Predicted effects of substitutions in a minibinder against a Moraxella mobilisation domain protein

The target is the bacterial mobilisation domain-containing protein from Moraxella, possibly one domain of it.

Target sequence: MYIEHHQEKIKNHNREIQEAKSQNNHDLVRILSRKKLGIKKQRLQLSIPIYDYEYLEKLAKNSHSSIQYYTTVIILEHLYSEKRLLGNEIEVLKKSNYELYKIGVNINQIAKANNAGDMVELPINQLYNQIQKHIKVVQDLLKSSTDIY

Starting binder, 93 residues: ESIIEEAIEALEESLYQIKLVIEALETLQDRVDKSDDPDKDEISKDIGKIIEAMEKGDSKDVLKNMEILMQRVRDSRDRRDRRDRRDRRDRRD

Structure prediction before any mutation:
Amino acid sequence: MYIEHHQEKIKNHNREIQEAKSQNNHDLVRILSRKKLGIKKQRLQLSIPIYDYEYLEKLAKNSHSSIQYYTTVIILEHLYSEKRLLGNEIEVLKKSNYELYKIGVNINQIAKANNAGDMVELPINQLYNQIQKHIKVVQDLLKSSTDIY
Amino acid sequence: ESIIEEAIEALEESLYQIKLVIEALETLQDRVDKSDDPDKDEISKDIGKIIEAMEKGDSKDVLKNMEILMQRVRDSRDRRDRRDRRDRRDRRD
Repeated sequence: MYIEHHQEKIKNHNREIQEAKSQNNHDLVRILSRKKLGIKKQRLQLSIPIYDYEYLEKLAKNSHSSIQYYTTVIILEHLYSEKRLLGNEIEVLKKSNYELYKIGVNINQIAKANNAGDMVELPINQLYNQIQKHIKVVQDLLKSSTDIY
Repeated sequence: ESIIEEAIEALEESLYQIKLVIEALETLQDRVDKSDDPDKDEISKDIGKIIEAMEKGDSKDVLKNMEILMQRVRDSRDRRDRRDRRDRRDRRD
């Protein structure tokens, strides 16, 4: 589920960063996948022992993914050694994105609302904690690809 | 299919939220530059290094410079508290 943005809070989106320099952000940009599976698809029918099917079904459920998608991820990650997100991982990333949104709004409100010269109320510890958590979420997602080896 | 699109959107949203945090830090830096804080030049420089590290995607440098800023703000607060205690003492008989 994609988090909807308020039109008023989206006004800060439209002030967008004037620079194209964001493309040099290697750590955070690396999590961005541009490729869609937009090529021709071939249906694959598999027969596996019932015991192994039940185990696969449990793994898929634990990842909040259909058995078909879970199996597709296993195959494609094996073929290409590239991380693909499961349902639960998408949920974690969306939650982390929302927390970043909240702290960004909070910093901006403090920067605009307070009197000039009053520096006491900076939420630096809160920003540090949310950035650290977001970095960890991204690193954990990338590490899952590495762990397949 | 739709879950793959959802994954791409979540990754793109992550990048967008980082850009918004950079914009918020730039606004904060402008406010610091206009402030009367005796440490404003150093605080503004610290914020600038955080912004630069975020633009480069250097996660370690982001966290390192945020720790520096946190220590500077803490030290600035402690100096202010010492002045306030001294001023109260000077008003006694």

Every structure and every effect described here was computed from predicted models of the complex, and nothing has been confirmed at the bench.

1. The first candidate carried phenylalanine in place of Tyr16 and valine in place of Ile43. It scored far below the starting design, which stayed the best design so far. Tyr16, on the binder's helix 1, had no steady contact with the target, while Ile43, on helix 2, rested against the target's Met119. The model could not place this candidate with confidence, so there are no new contacts to read. Both substitutions are small, one dropping a hydroxyl and the other a methyl group, and the known contacts don't explain so large a fall.

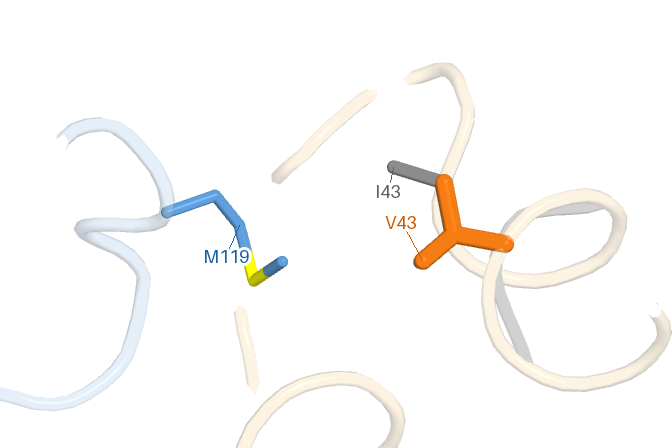
Close-up of valine (orange) in place of Ile43 (gray), laid onto the earlier design's pose, with the target's Met119 in blue. These views use one predicted model apiece and draw its polar contacts as dashes; the discussion ignores those that don't recur across predictions.

2. Next came phenylalanine in place of Ile18 together with alanine in place of Leu25, both on helix 1. This pair is expected to hurt badly, and neither substitution was kept. Ile18 had been sitting against the target's Leu100, and Leu25 only grazed the target's Leu127. Again the binder had no trustworthy placement. One substitution adds bulk and the other removes it, so either could have upset the fit, and the pair can't be split.

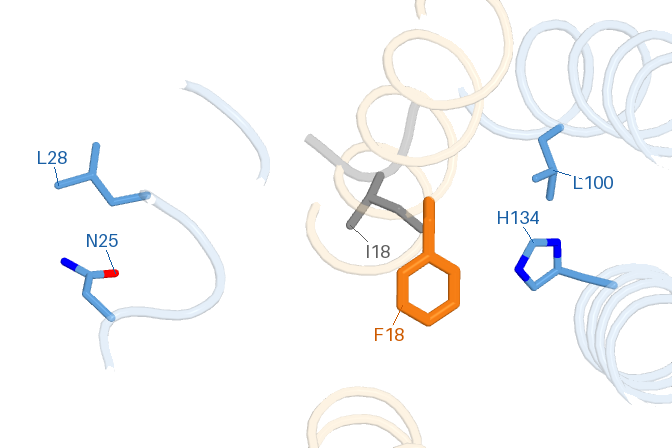
Close-up of phenylalanine in place of Ile18, with the target's Asn25, Leu28, Leu100 and His134.

3. The third candidate had proline in place of Asp37, in the loop after helix 1, and phenylalanine in place of Leu63 on helix 3. It too scored far below the best design so far, which was left unchanged. Asp37 had lain beside the target's Met119, and Leu63 had nestled among the target's Tyr128, Gln132 and Ile135. The prediction gave no dependable pose for the new version. Phenylalanine is larger than leucine and may not fit that spot, but proline came along with it, so the blame stays open.

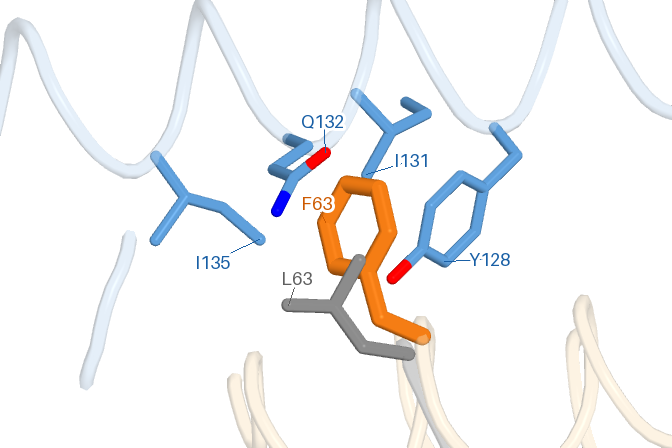
Close-up of phenylalanine in place of Leu63, laid onto the earlier design's pose, with the target's Tyr128, Ile131, Gln132 and Ile135.

4. Here arginine went in place of Met54 on helix 2, and leucine in place of Arg80 on helix 3. The result was another large predicted loss, and the best design so far was still the starting one. Met54 had touched the target's Ile131, and Arg80 had made only slight contact with the target's Val120. Confidence in the pose was lost once more. A likely factor is the charge that arginine brings next to a greasy isoleucine, though the trial doesn't separate it from the change at position 80.

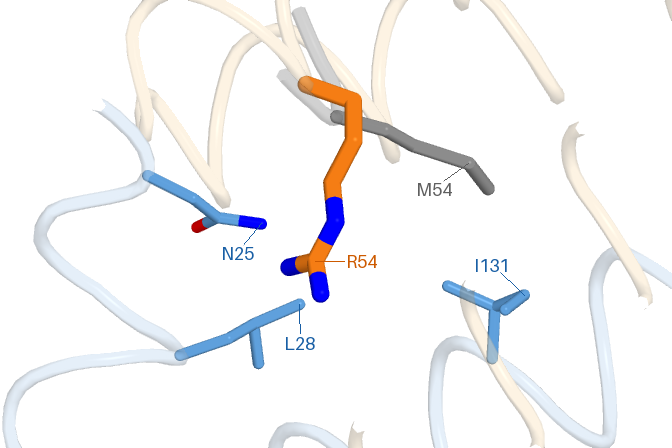
Close-up of arginine in place of Met54, laid onto the earlier design's pose, with the target's Asn25, Leu28 and Ile131.

5. A single substitution followed: phenylalanine in place of Leu20 on helix 1. It scored above the starting design and became the best design so far. Leu20 had no steady partner on the target, whereas Phe20 lay against the target's Tyr101, Gly104 and Val105. Val21, Leu25 and Val73 of the binder also picked up contacts, with the target's Leu100, Ile107 and Ile124 respectively, while Met54 lost Ile131. The larger aromatic side chain probably covers apolar surface that leucine left bare.

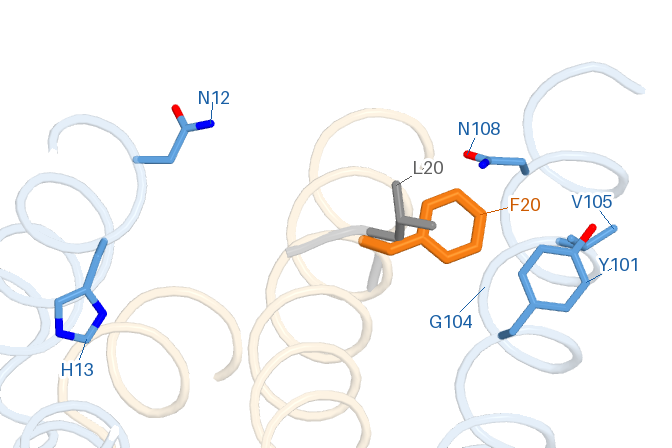
Close-up of phenylalanine in place of Leu20, with the target's Asn12, His13, Tyr101, Gly104, Val105 and Asn108.

6. With Phe20 in place, arginine was tried in place of Lys56 on helix 2. The score hardly moved, and the substitution was not carried forward. Neither lysine nor arginine held a steady contact with the target here, and the one listed loss was between the binder's Val73 and the target's Ile124. Since both side chains are long and positively charged, a near-neutral result is unsurprising.

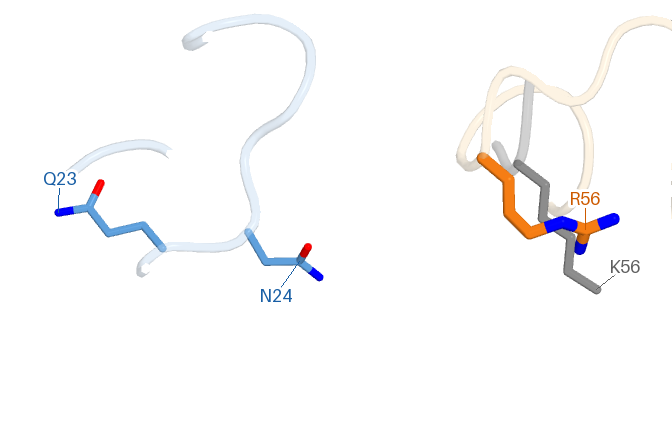
Close-up of arginine in place of Lys56, with the target's Gln23 and Asn24.

7. The same position was then given phenylalanine in place of Lys56. This candidate scored far below the best design so far and was dropped. Phe56 found no steady partner on the target either, yet the whole pose shifted: Glu6 lost the target's Ile90 and Lys94, and Leu28 lost Leu122. A greasy ring with nothing on the target to cover it is a plausible cause, as arginine at this position was harmless.

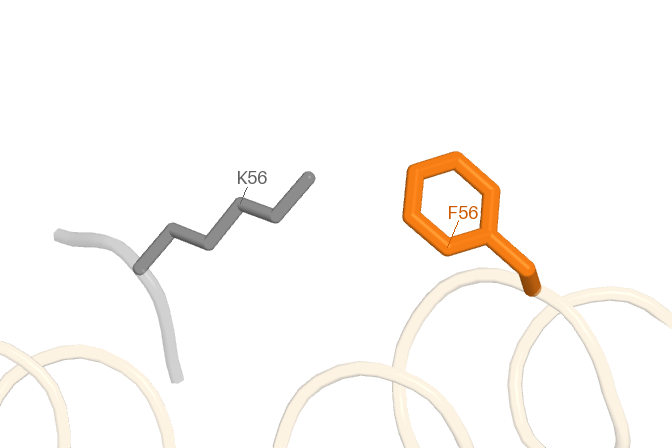
Close-up of phenylalanine in place of Lys56, with the old binder laid onto the new pose and no target residue close enough to be drawn.

8. Methionine in place of Leu11, on helix 1, made no real difference to the score, so Leu11 stayed. Leucine had touched the target's Ile31, Leu85 and Leu93; methionine kept the two leucines and gave up Ile31, with some shift in the pose. Both side chains are flexible and apolar, which may be why one stands in for the other.

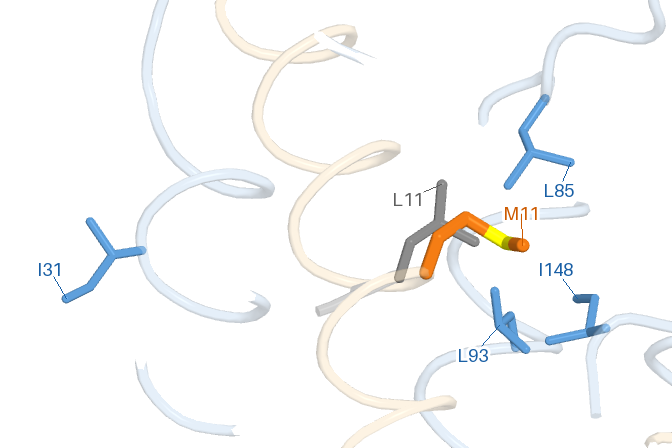
Close-up of methionine in place of Leu11, with the target's Ile31, Leu85, Leu93 and Ile148.

9. Glycine in place of Ala10 was combined with isoleucine in place of Leu11. The pair is expected to hurt, and the best design so far did not change. Gly10 kept the hydrogen bond from its backbone to the target's Asn97 but lost the side-chain contact with Leu93. Ile11 merely brushed the target's Leu93 and Leu142. Elsewhere, Glu6 lost Lys94, Glu12 lost its salt bridge with Lys35, and Thr27 lost Ala111. The drop probably reflects thinner apolar cover around Leu93, to which both substitutions could contribute.

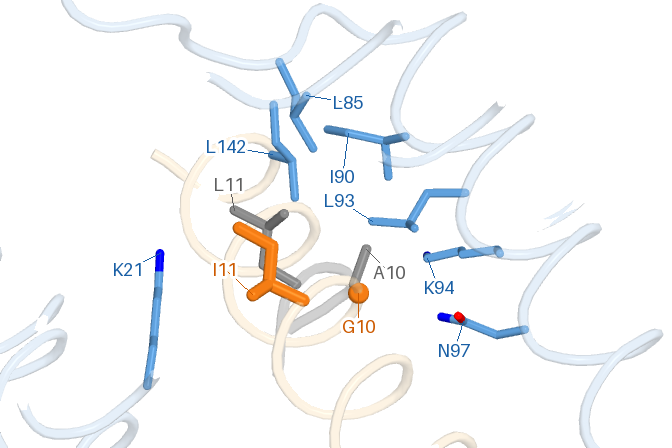
Close-up of isoleucine in place of Leu11 and glycine in place of Ala10, with the target's Lys21, Leu85, Ile90, Leu93, Lys94, Asn97 and Leu142.

10. Alanine in place of Leu15 and glutamine in place of Arg31, both on helix 1, were made together. This candidate scored far above the previous best and replaced it, so both substitutions were carried forward. On paper they gave things up: Leu15 had touched the target's Leu28, and Arg31 had used its side chain to hydrogen bond to the backbone of Ala111 and Ala113. Ala15 held nothing steadily, and Gln31 moved to Met119. As the pose shifted, Ile3, Leu11 and Val21 gained Leu86, Leu141 and Leu127, while Ile4 lost Tyr69 and Glu6 lost its salt bridge with Lys94. Smaller side chains may have let the helix settle differently, but the contacts don't fully account for so large a gain.

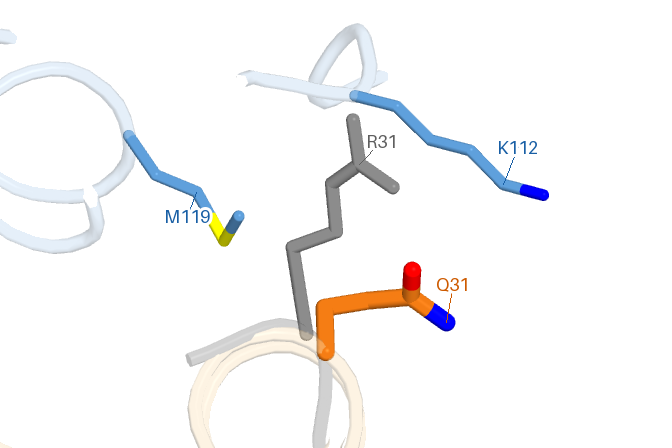
Close-up of glutamine in place of Arg31, with the old binder laid onto the new pose and the target's Lys112 and Met119.

11. Four substitutions came next: leucine in place of Ile8, glycine in place of Leu28, valine in place of Ile47 and arginine in place of Lys56. Together they scored far below the best design so far, and none was kept. Leu28 had been in contact with the target's Ile107, Ile110, Met119 and Val120; Gly28 only skimmed Ala111 and Leu122. Positions 8, 47 and 56 had little or no contact before or after. The pose shifted, and Ile3 lost Leu86 and Ile90. Losing the leucine side chain at position 28 is the most visible damage, though the trial doesn't isolate it.

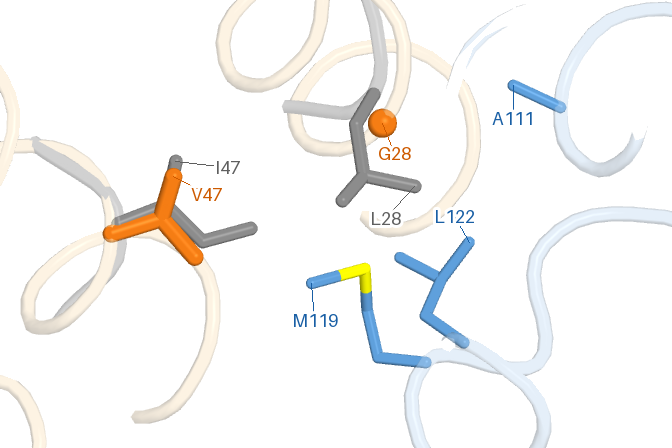
Close-up of glycine in place of Leu28 and valine in place of Ile47, with the old binder laid onto the new pose and the target's Ala111, Met119 and Leu122.

12. This candidate had glutamine in place of Glu6, arginine in place of Glu13, proline in place of Ser14 and aspartate in place of Lys56. It was predicted to be much worse, and the best design so far stood. Ser14 had hydrogen bonded to the target's His134, a link that Pro14 lost, touching Asn97 instead. Arg13 held Asn97 more loosely than Glu13 had. Met66 and Leu69 gained Ile131 and Val120, but Ile3 lost Leu86 and Ile90, and Ala10 lost Leu93. Proline tends to disrupt the middle of a helix, which may matter most here, but four changes came at once.

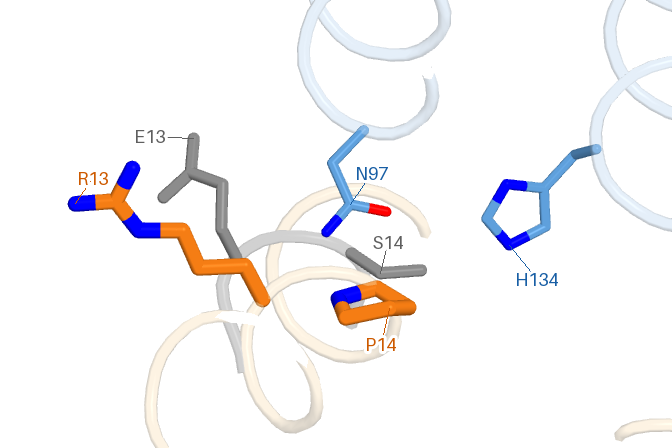
Close-up of proline in place of Ser14 and arginine in place of Glu13, with the old binder laid onto the new pose and the target's Asn97 and His134.

13. Phenylalanine was placed at two sites, in place of Ile4 on helix 1 and in place of Glu67 on helix 3. The candidate scored below the best design so far and was set aside. Phe4 did gain the target's Tyr69, where Ile4 had only grazed Leu86. Glu67, however, had both touched and hydrogen bonded to the target's Tyr128, and Phe67 kept only a slight contact. Glu6 regained its salt bridge with Lys94, while Ile3 lost Leu86 and Leu11 lost Leu141. The missing polar link to Tyr128 may explain part of the drop.

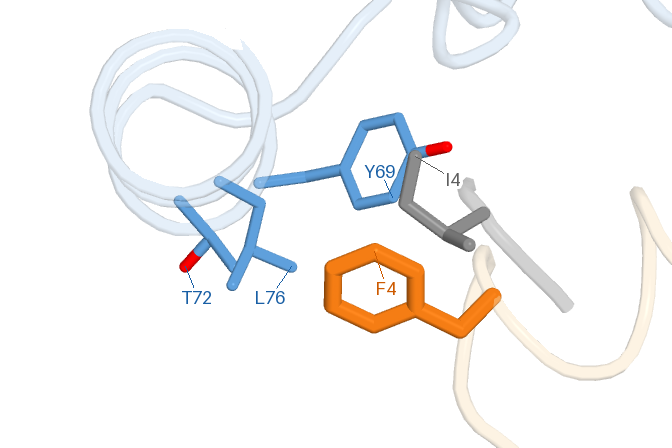
Close-up of phenylalanine in place of Ile4, with the old binder laid onto the new pose and the target's Tyr69, Thr72 and Leu76.

14. Another set of four had proline in place of Ile4, asparagine in place of Asp37, methionine in place of Val62 and lysine in place of Glu67. It scored above the previous best and took its place, carrying all four forward. Pro4 had no steady contact. Asn37 hydrogen bonded to the target's Asp118, where Asp37 had bonded to the backbone of Ala116. Met62 rested on Ile131, which Val62 had barely reached, and Lys67 stayed against Tyr128 without the hydrogen bond. Glu6 regained Lys94, though Ile3 lost Leu86 and Ile90. Methionine's extra length probably helps at position 62, but the gain belongs to the set.

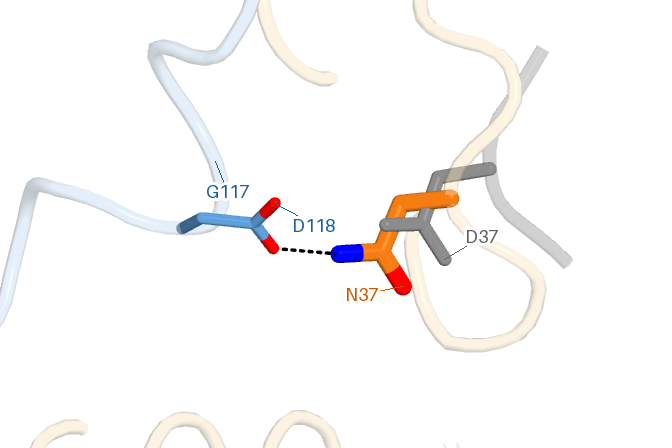
Close-up of asparagine in place of Asp37, with the old binder laid onto the new pose and the target's Gly117 and Asp118.

15. Lysine was put in place of both Glu23, on helix 1, and Asp36, in the loop. This is expected to hurt, and the best design so far was kept. Neither position had a steady contact with the target before or after, so the contacts don't explain the drop. Turning two negative charges positive could act at longer range, but that is only a guess.

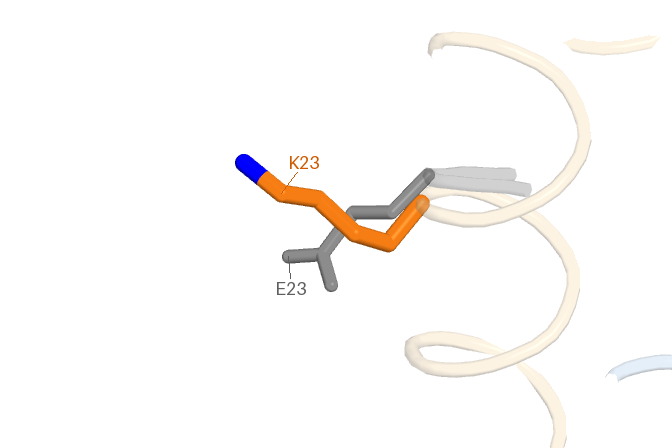
Close-up of lysine in place of Glu23, with no target residue close enough to be drawn.

16. The last candidate had threonine in place of Ala7, serine in place of Ala15, lysine in place of Gln17 and asparagine in place of Phe20, all on helix 1. It scored far below the best design so far, and nothing was carried forward. Thr7 gained a hydrogen bond to the target's Tyr69 but traded Ile90 for Leu85. Ser15 lost Arg30, and Lys17 kept Asn97, Leu100 and Tyr101. Asn20 lost all three of Phe20's partners, Tyr101, Gly104 and Val105. A small polar side chain can't replace an aromatic ring on that surface, which probably accounts for some of the fall.

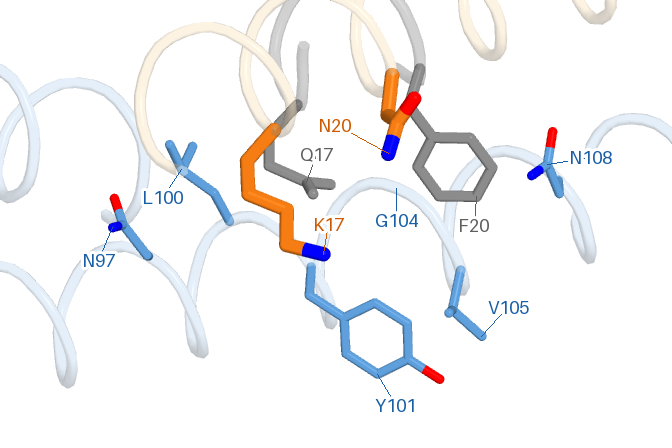
Close-up of lysine in place of Gln17 and asparagine in place of Phe20, with the target's Asn97, Leu100, Tyr101, Gly104, Val105 and Asn108.

The overall best is therefore the candidate from trial 14, predicted to be far better than the starting design. It carries Pro4, Ala15, Phe20, Gln31, Asn37, Met62 and Lys67.

Final binder: ESIPEEAIEALEESAYQIKFVIEALETLQDQVDKSDNPDKDEISKDIGKIIEAMEKGDSKDMLKNMKILMQRVRDSRDRRDRRDRRDRRDRRD

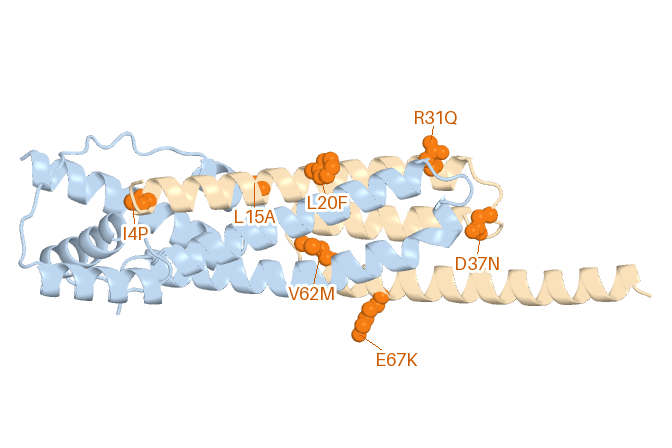
The whole final complex, with the target in pale blue, the binder in pale orange and the side chains that differ from the start as orange spheres.

What the predictions favor for this target is a mostly apolar face on helix 1, backed by helix 3. Phenylalanine at position 20 has the clearest support: it scored above leucine on its own, and the set that replaced it with asparagine fell sharply. Position 11 wants a flexible apolar side chain, since leucine and methionine scored alike, while isoleucine fell only alongside Gly10. Leucine at 28, which meets Ile107, Ala111 and Val120 of the target, looks worth keeping, though glycine was tried there only within a set. On helix 3, Leu63, Met62 and Met66 cover the target's Ile131 and Tyr128.

Charge belongs at the edges. In the final model the binder's Glu6 pairs with the target's Lys94, Arg74 and Arg77 with Glu121, and Arg80 with Asp118. Ser14 is best left alone for its hydrogen bond to His134. Alanine at 15 and glutamine at 31 came with a large gain, but only as a pair.

As for what to avoid, phenylalanine at position 56 is the one clearly isolated mistake in the predictions, while lysine and arginine are interchangeable there. It also seems wise to avoid proline within helix 1 at position 14, and extra positive charge at 23 and 36, though these warnings rest on combined substitutions.